# An antibody Fv against the L7/L12 C-terminal domain

An aspartate stands out at this site, sitting where a loop runs into a strand, with a phenylalanine and a second aspartate nearby and a charged helix to one side. It belongs to our target, the C-terminal domain of ribosomal protein L7/L12 from Tistrella. All the structures here are computed, and the outcomes are predictions made from their interfaces, not measurements.

Target sequence: MPMIPHHDATTRGLICPTCGWSVVSTALPAVLTDDRPWRLFAAGFPTTDRDRLKALAEVRGSNLVEAAKLVRAMGTGPDTLVFEGRASELVQRMARLRAAGITVATDPGFPHDTPAALAAARRVRVAL

Starting Fv: VH: DVQLQESGPSLVKPSQTLSLTCSVTGDSLYNGLWSWIRKFPGNRLEYMGFVQYRGTKYYNPSLKSRISITRDTSKNQYYLDLNSVTTEDTATYYCANLAEGYWGQGTLVTVSA VL: DIVLTQSPATLSVTPGNSVSLSCRASQSISDELHWYQQKSHESPRLLIKYASELESGIPSRFSGSGSGTDFTLSINSVETEDFGMYFCQQSNSEPYTFGGGTKLEIK

This is the structural model for those sequences.
């Protein structure tokens, strides 16, 4: 769920309407404002690995059958595009794939590959 | 609407290097195996190799160290260099992305003195 | 290298009749077999992927079947635009390989 704009007499920013978490406008973490189309690449794995297949399907927004078809075309290196989107979306998807043991890469290099950026991105996602 | 277009010389002398360019429009090189395939007289097709966006490459062992496939992502192009050609390298050369069914129109390269 | 053997080499058919083209692999390639059509002076056109999946935009008179080592491309009610060369291609093992082709010609 998206953070929503928040204004009062002295501040501007984003607020989570459910949990009350907020970010003041000029102090927003860079990961939340970087809207460049970042690209996430992944390495293949055996299609019998259900945990990795589930992770890939989640990242792509697809079912397991479509994810398995993609994996059949993947090589052993992180050379297959699996997601393109803004920095806050990519950092979360990167974390999900890594947690499943999938080797990933970005191109160009991703400046928001930090625990702080992931934490910031997750706060927005949880509020939704 | 994706298009692949081969360009380069149509005549190459024996022992020289055959160099071809594939220009890709309507899609980016970010995903897929950007391949070179050739068709010999007599309708025999040979898969030569590929390059991927991040630089990973594969070459058919039949071509050994004679082949190089590279790419320039800023120009959305990829390239074939085939060294030390002989008349046996005379063929129609295609650039292709087989998984997507994309093929160039093909370019006939004749290797002759 | 996996050898793909296509038969027959040439198939003559009257438009309206149905035909089947064979492709046999030298070892199991599961369902990793694809079919292409190539008309004179044109590039190959993908018809069938993964043995039986019809490519978008290809007429439904084309169909594919088989797995393992034996594969068939079927054309129901051949039309005049269908004449040309047909190739099978495997993606199971590198190097990818093509069959020698079947020429479909008017009888």
């Amino acid at each position: 769920m998206p953070m929503i704009p928040h204004h009062d007499a002295t501040t501007r920013g984003l607020i989570c309407p459910t949990c009350g978490w907020s970010v003041v406008s000029t102090a927003l973490p860079a990961v939340l404002t970087d809207d460049r189309p970042w690209r996430l690449f992944a390495a293949g794995f055996p299609t019998t690995d259900r945990d990795r297949l589930k992770a890939l399907a989640e990242v792509r927004g697809s079912n397991l059958v479509e994810a398995a078809k993609l994996v059949r075309a993947m090589g052993t290196g992180p050379d297959t595009l699996v997601f393109e989107g803004r920095a806050s979306e990519l950092v979360q998807r990167m974390a999900r794939l890594r947690a499943a043991g999938i080797t990933v890469a970005t191109d160009p290099g991703f400046p928001h590959d930090t625990p702080a950026a992931l934490a910031a991105a997750r706060r927005v996602r949880v509020a939704l | 609407d994706v298009q692949l277009q081969e360009s380069g010389p149509s005549l190459v002398k024996p022992s020289q290097t055959l160099s071809l360019t594939c220009s890709v429009t309507g899609d980016s090189l970010y995903n897929g195996l950007w391949s070179w395939i050739r068709k010999f007289p007599g309708n025999r097709l040979e898969y030569m190799g590929f390059v991927q966006y991040r630089g990973t490459k594969y070459y058919n062992p039949s071509l050994k160290s004679r082949i190089s496939i590279t790419r320039d992502t800023s120009k959305n192009q990829y390239y074939l260099d085939l060294n030390s050609v002989t008349t046996e390298d005379t063929a129609t050369y295609y650039c292709a992305n087989l998984a997507e069914g994309y093929w160039g129109q093909g370019t006939l390269v004749t290797v002759s003195a | 290298d996996i050898v793909l053997t296509q038969s027959p080499a040439t198939l003559s058919v009257t438009p309206g009749n149905s035909v089947s083209l064979s492709c046999r692999a030298s070892q199991s390639i599961s369902d990793e077999l694809h079919w292409y059509q190539q008309k004179s002076h044109e590039s190959p056109r993908l018809l069938i992927k993964y043995a039986s999946e019809l490519e978008s935009g290809i007429p439904s008179r084309f169909s594919g079947s088989g797995s393992g080592t034996d594969f068939t491309l079927s054309i129901n009610s051949v039309e005049t635009e269908d004449f040309g060369m047909y190739f099978c291609q495997q993606s199971n093992s590198e190097p990818y390989t093509f069959g020698g082709g079947t020429k479909l010609e008017i009888k």

Binder residues carry H: or L: for the heavy or light chain, and target residues have no prefix. Numbering runs sequentially along each chain and follows no antibody scheme.

At the start, H:Arg54 in CDR-H2 forms salt bridges with Asp79 and Asp107, hydrogen-bonds to the Pro78 backbone and lies against Phe41. H:Gln52 rests on Asp79, H:Thr56 hydrogen-bonds to it, and H:Tyr53 covers Phe41 and Asp107. In CDR-H1, H:Tyr30 engages Arg39 and H:Asn31 engages Leu81. The light chain meets the helix at Arg72, through an L:Asp31 salt bridge and the ring of L:Tyr50. Each round mutates the best design so far, the working design, and is compared with it.

## CDR-H2 and the light-chain contacts with Arg72

Round 1 makes H:Arg54Gln + L:Tyr50Leu, and the predicted verdict is an impaired binder. The variant has no reliable pose, so we can only reason from what is removed. Glutamine lacks the charge that pairs with Asp79 and Asp107, and leucine lacks the ring that lies on Arg72. Either could be responsible.

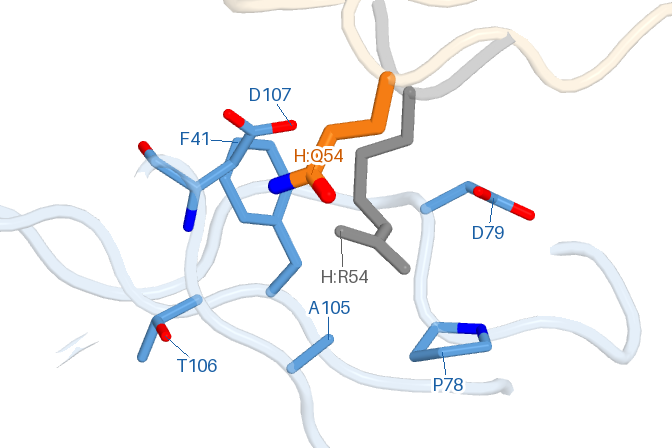
H:Arg54Gln laid onto the earlier pose near Phe41, Asp79 and Asp107, with the old side chain gray, the new one orange and target residues blue. Only one of the repeated predictions is pictured each time, with dashes for its possible hydrogen bonds; the text counts only contacts that most of the models share.

In round 2, the model says H:Gln52Phe + H:Arg54Tyr greatly weakens the interface. It cannot place the variant confidently. Both original residues touch Asp79, and I suspect that uncharged aromatic rings make poor company for that carboxylate.

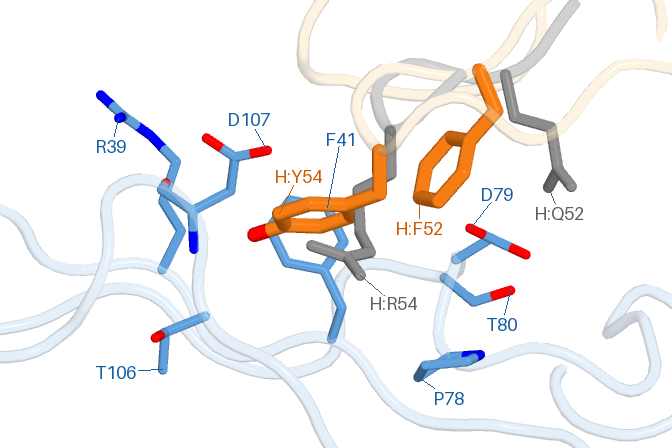
H:Gln52Phe + H:Arg54Tyr laid onto the earlier pose, near Phe41, Asp79, Thr80 and Asp107.

Round 3 tests L:Asp31Gly alone, and predicted binding is diminished. The pose is uncertain, but glycine cannot make the salt bridge to Arg72, which is the likely cost. It may also loosen CDR-L1.

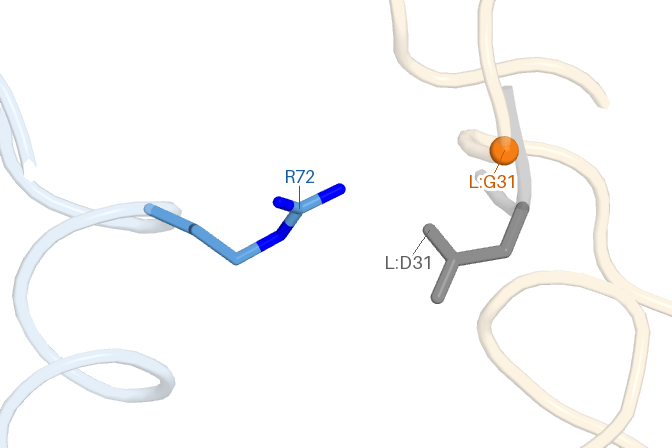
L:Asp31Gly beside Arg72.

Round 4 brings H:Tyr53His + H:Arg54Tyr, which I read as a large predicted loss. No trustworthy pose emerges. The ring over Phe41 shrinks while the two aspartates lose their positive partner, and the two effects cannot be separated.

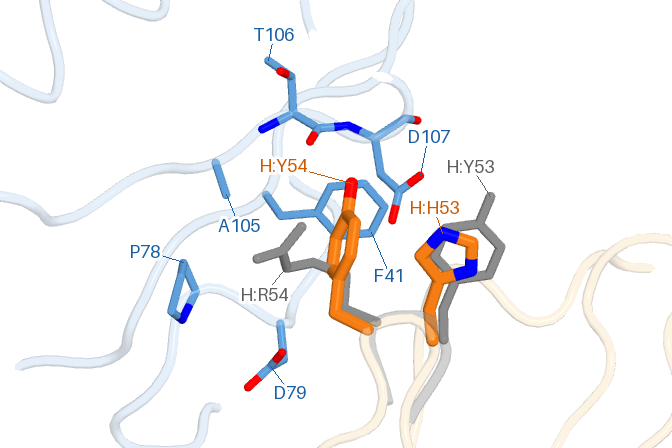
H:Tyr53His + H:Arg54Tyr laid onto the earlier pose, near Phe41, Asp79 and Asp107.

Round 5 evaluates H:Gln52Arg, which helps predicted binding greatly and enters the working design. The arginine still rests on Asp79 and now also hydrogen-bonds to the backbone of Ala73, at the end of the helix, although H:Tyr53 slips off Asp107. Longer reach and a positive charge beside an acidic patch plausibly explain the gain.

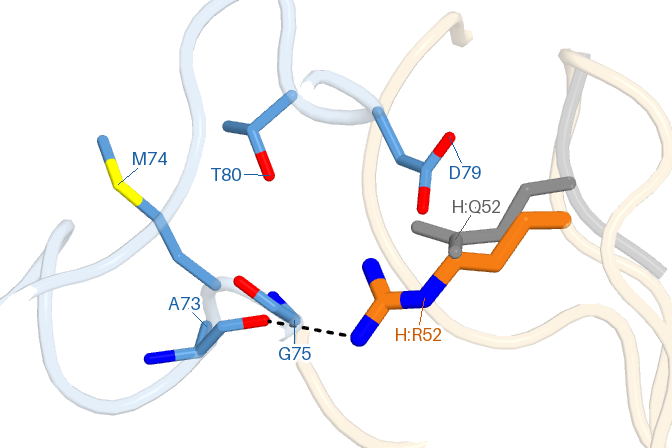
H:Gln52Arg with Ala73, Met74, Gly75, Asp79 and Thr80.

For H:Thr56Arg + L:Tyr50Ile, in round 6, the computed verdict is a poorer binder. H:Arg56 replaces a hydrogen bond to Asp79 with a salt bridge, which looks attractive. But H:Arg52 abandons Ala73 for bonds to Asp79 and Thr80, and L:Ile50 loses the tyrosine's contact with Arg72. The new bonds apparently do not pay for those lost on the helix.

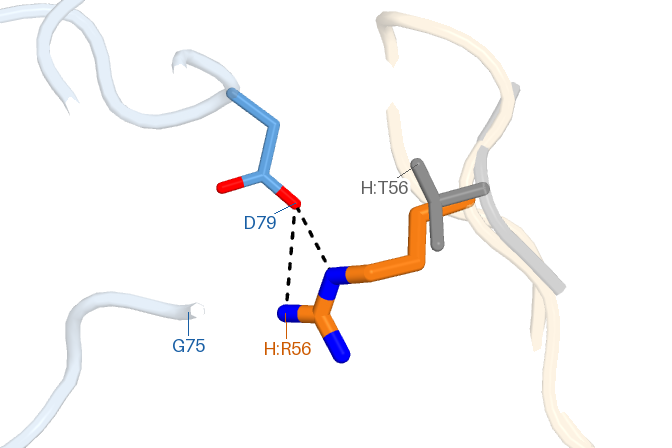
H:Thr56Arg near Gly75 and Asp79.

## Phe41 and the flanking loops

In round 7, the model says H:Tyr53Phe leaves the interface about as strong as before, so the tyrosine stays. Either ring lies on Phe41, suggesting that the hydroxyl contributes little.

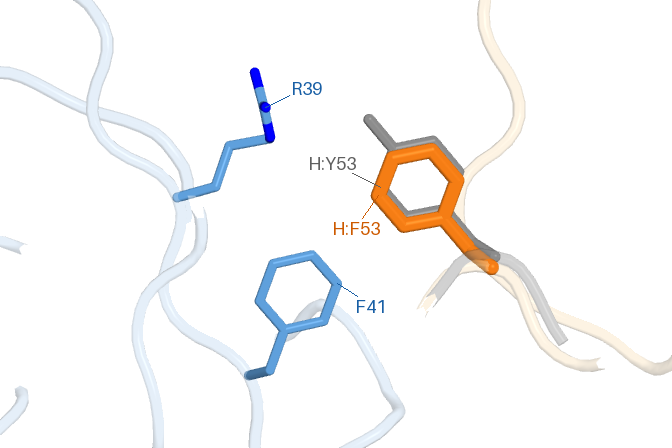
H:Tyr53Phe beside Arg39 and Phe41.

Round 8 tests H:Tyr30Met + H:Arg54Ile, and predicted binding is sharply diminished. In the working design, H:Tyr30 leans on Arg39 and Leu81, while the variant has no dependable pose. Isoleucine can supply neither the salt bridges nor the side-chain hydrogen bond of H:Arg54, and losing the tyrosine ring may add to the cost.

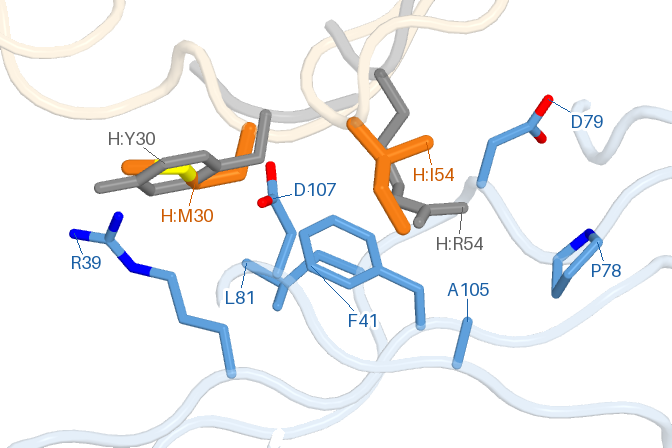
H:Tyr30Met + H:Arg54Ile with Arg39, Phe41, Asp79, Leu81 and Asp107.

Round 9's L:Asp31Trp is, as I see it, a loss for modelled binding. The salt bridge to Arg72 goes, and the big indole finds no lasting contact in exchange. Since glycine also falls short here, the missing charge is a better explanation than size.

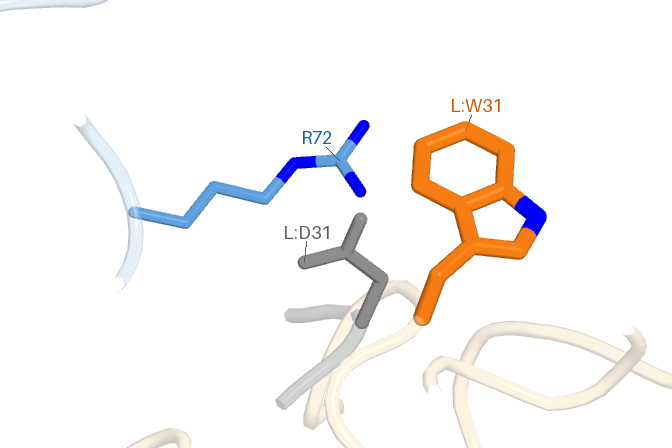
L:Asp31Trp beside Arg72.

Round 10 evaluates H:Thr56Ser + L:Asn92Asp, which neither helps nor hurts predicted binding appreciably and is not adopted. Serine keeps the hydroxyl and the hydrogen bond to Asp79. Position L:92, in CDR-L3, has no consistent contact with the target as either residue.

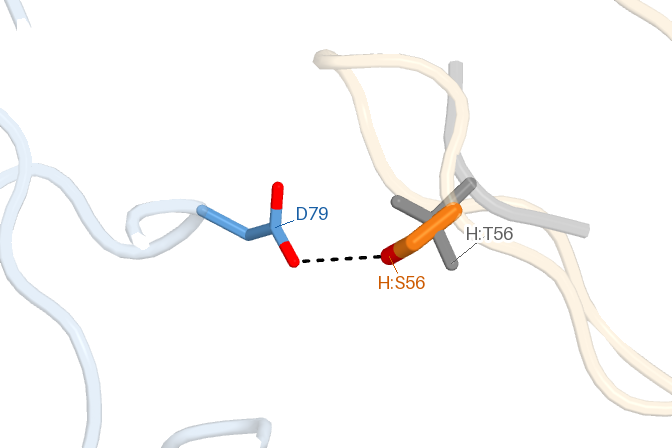
H:Thr56Ser beside Asp79.

Round 11 makes H:Tyr53Gly + L:Glu32Asn, and the predicted verdict is a badly impaired binder. The variant cannot be placed with confidence. Glycine removes the ring on Phe41 that phenylalanine preserves, and asparagine removes a negative charge that just grazes Arg72. Both may matter.

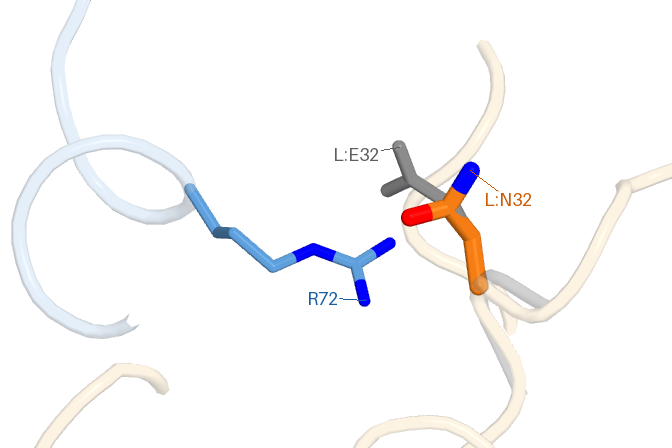
L:Glu32Asn laid onto the earlier pose, beside Arg72.

## CDR-H1 alongside CDR-H2

In round 12, the model says H:Tyr30Asp + H:Arg54His weakens the interface severely. Again there is no reliable pose. An aspartate might have paired with Arg39, but it gives up the ring's packing there and on Leu81. Histidine, short and mostly neutral, is unlikely to span Asp79 and Asp107.

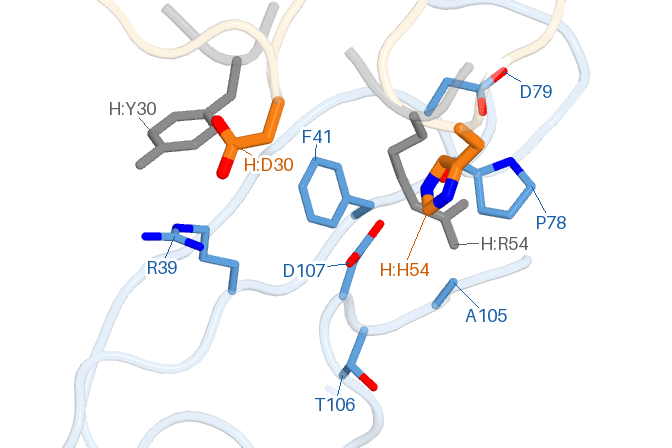
H:Tyr30Asp + H:Arg54His laid onto the earlier pose, near Arg39, Phe41, Asp79 and Asp107.

Round 13 tests H:Leu33Lys + H:Tyr53Phe, and predicted binding is enhanced, so both are carried forward. Where leucine makes no stable contact, H:Lys33 hydrogen-bonds to the Ala73 backbone, and H:Phe53 touches Asp107 as well as Phe41. Because H:Tyr53Phe alone is neutral, the lysine probably makes the difference, and an amine suits the free carbonyls at a helix's end.

The surroundings adjust too. H:Arg52 gains a hydrogen bond to Thr80, while Leu81 loses its packing with H:Tyr30 and its backbone bond to H:Asn31. L:Tyr50 moves from Arg72 to Lys69, and L:Glu53 comes close to the similarly charged Glu66.

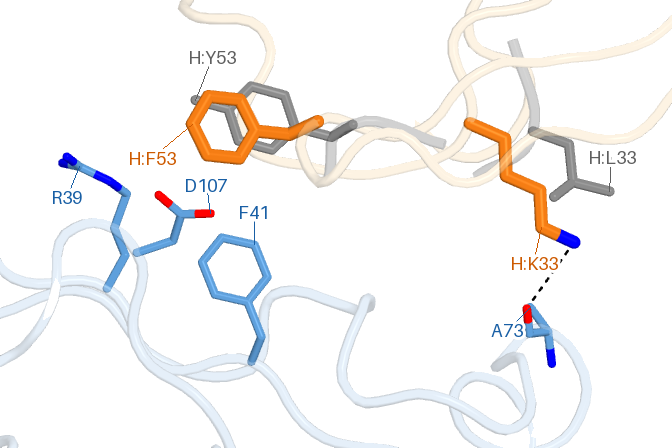
H:Leu33Lys + H:Tyr53Phe with Arg39, Phe41, Ala73 and Asp107.

Round 14 repeats H:Thr56Ser + L:Asn92Asp on this background, and I read it as a predicted gain. Both join the working design. The threonine, which by now only rests against Asp79, becomes a serine that hardly reaches it. L:Asp92 still has no regular partner, and H:Arg52 loses its bond to Thr80. These contacts do not explain the gain, but the comparison with round 10 shows that an outcome can depend on background.

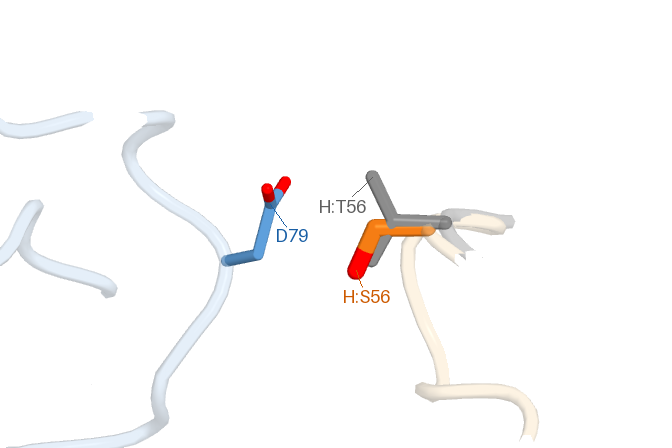
H:Thr56Ser next to Asp79.

## Arg39 and the helix from Glu66 to Ala73

Round 15 evaluates H:Tyr30Trp + L:Tyr50Gln, which hurts predicted binding greatly. Tryptophan stays against Arg39 but lacks the tyrosine's hydrogen bond, and glutamine only brushes Lys69. That lysine switches its salt bridge from L:Glu53 to L:Asp31, and H:Lys33 loses its packing on Ala73. With both chains disturbed, I cannot blame either mutation alone.

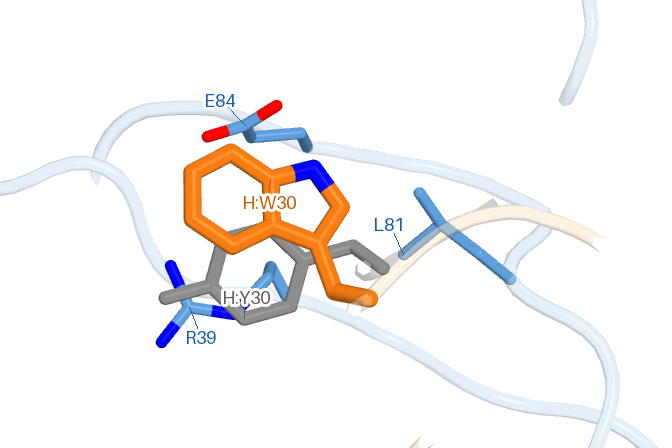
H:Tyr30Trp with Arg39, Leu81 and Glu84.

For L:Tyr50Leu + L:Glu53Leu, in round 16, the computed verdict is a much poorer binder. Removing L:Glu53 ends the close approach to Glu66, but also its salt bridge to Lys69, which L:Leu50 scarcely touches. Lys69 again turns to L:Asp31, and H:Lys33 again loses packing on Ala73. This charged helix face seems to prefer a ring and a carboxylate to two leucines.

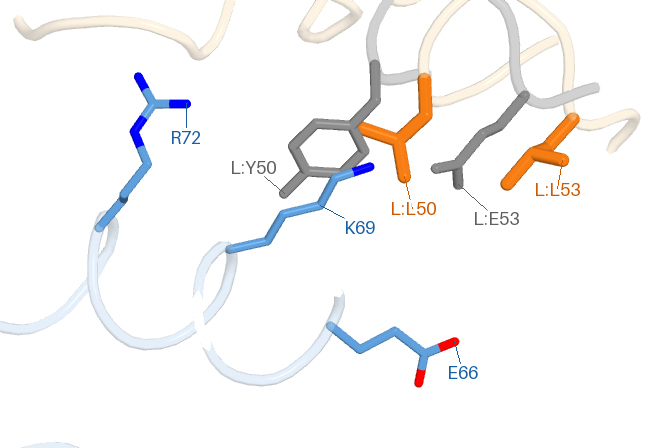
L:Tyr50Leu + L:Glu53Leu facing Glu66, Lys69 and Arg72.

In round 17, the model says H:Lys33Phe + H:Arg52Gln weakens the interface by a wide margin. Phenylalanine still sits against Ala73, and glutamine hydrogen-bonds to Thr80 and the Asp79 backbone. Yet both bonds to the Ala73 backbone are gone, along with two positive charges, and the replacements apparently cannot compensate.

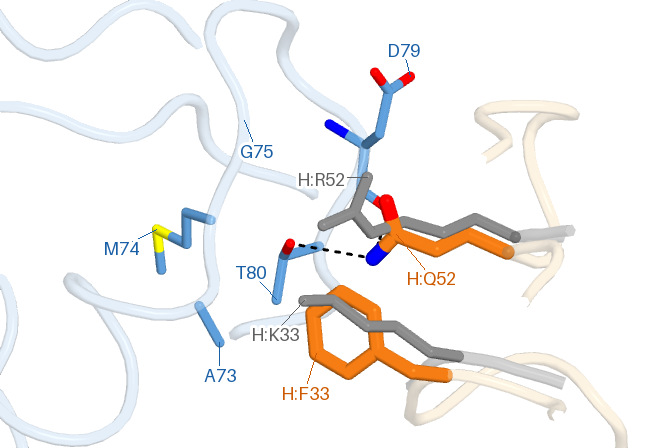
H:Lys33Phe + H:Arg52Gln with Ala73, Gly75, Asp79 and Thr80.

## The whole interface

The best design is the one from round 14, carrying H:Leu33Lys + H:Gln52Arg + H:Tyr53Phe + H:Thr56Ser + L:Asn92Asp. Its interface is confidently modelled, and it is predicted to bind far better than the start.

Final Fv: VH: DVQLQESGPSLVKPSQTLSLTCSVTGDSLYNGKWSWIRKFPGNRLEYMGFVRFRGSKYYNPSLKSRISITRDTSKNQYYLDLNSVTTEDTATYYCANLAEGYWGQGTLVTVSA VL: DIVLTQSPATLSVTPGNSVSLSCRASQSISDELHWYQQKSHESPRLLIKYASELESGIPSRFSGSGSGTDFTLSINSVETEDFGMYFCQQSDSEPYTFGGGTKLEIK

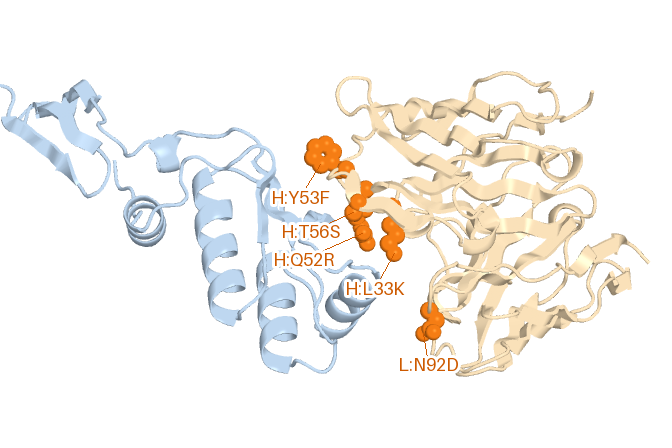
The final complex, with the target pale blue, the binder pale orange and side chains that differ from the start as orange spheres.

The predictions favor long, positive side chains on the heavy chain: arginine at H:54 between Asp79 and Asp107, with arginine at H:52 and lysine at H:33 reaching the Ala73 backbone. They favor phenylalanine or tyrosine at H:53 over Phe41, tyrosine at H:30 against Arg39, and a small hydroxyl residue at H:56. On the light chain, they favor carboxylates at L:31 and L:32 for Arg72, and tyrosine at L:50 with glutamate at L:53 for Lys69. The evidence is cleanest at H:52 and L:31, where single mutations shift the outcome. Most other preferences, including the consistent one at H:54, are inferred from paired mutations.

They argue against exchanging these charges for neutral or hydrophobic side chains, stripping away the rings, or accepting new bonds near Asp79 at the price of the hold on Ala73.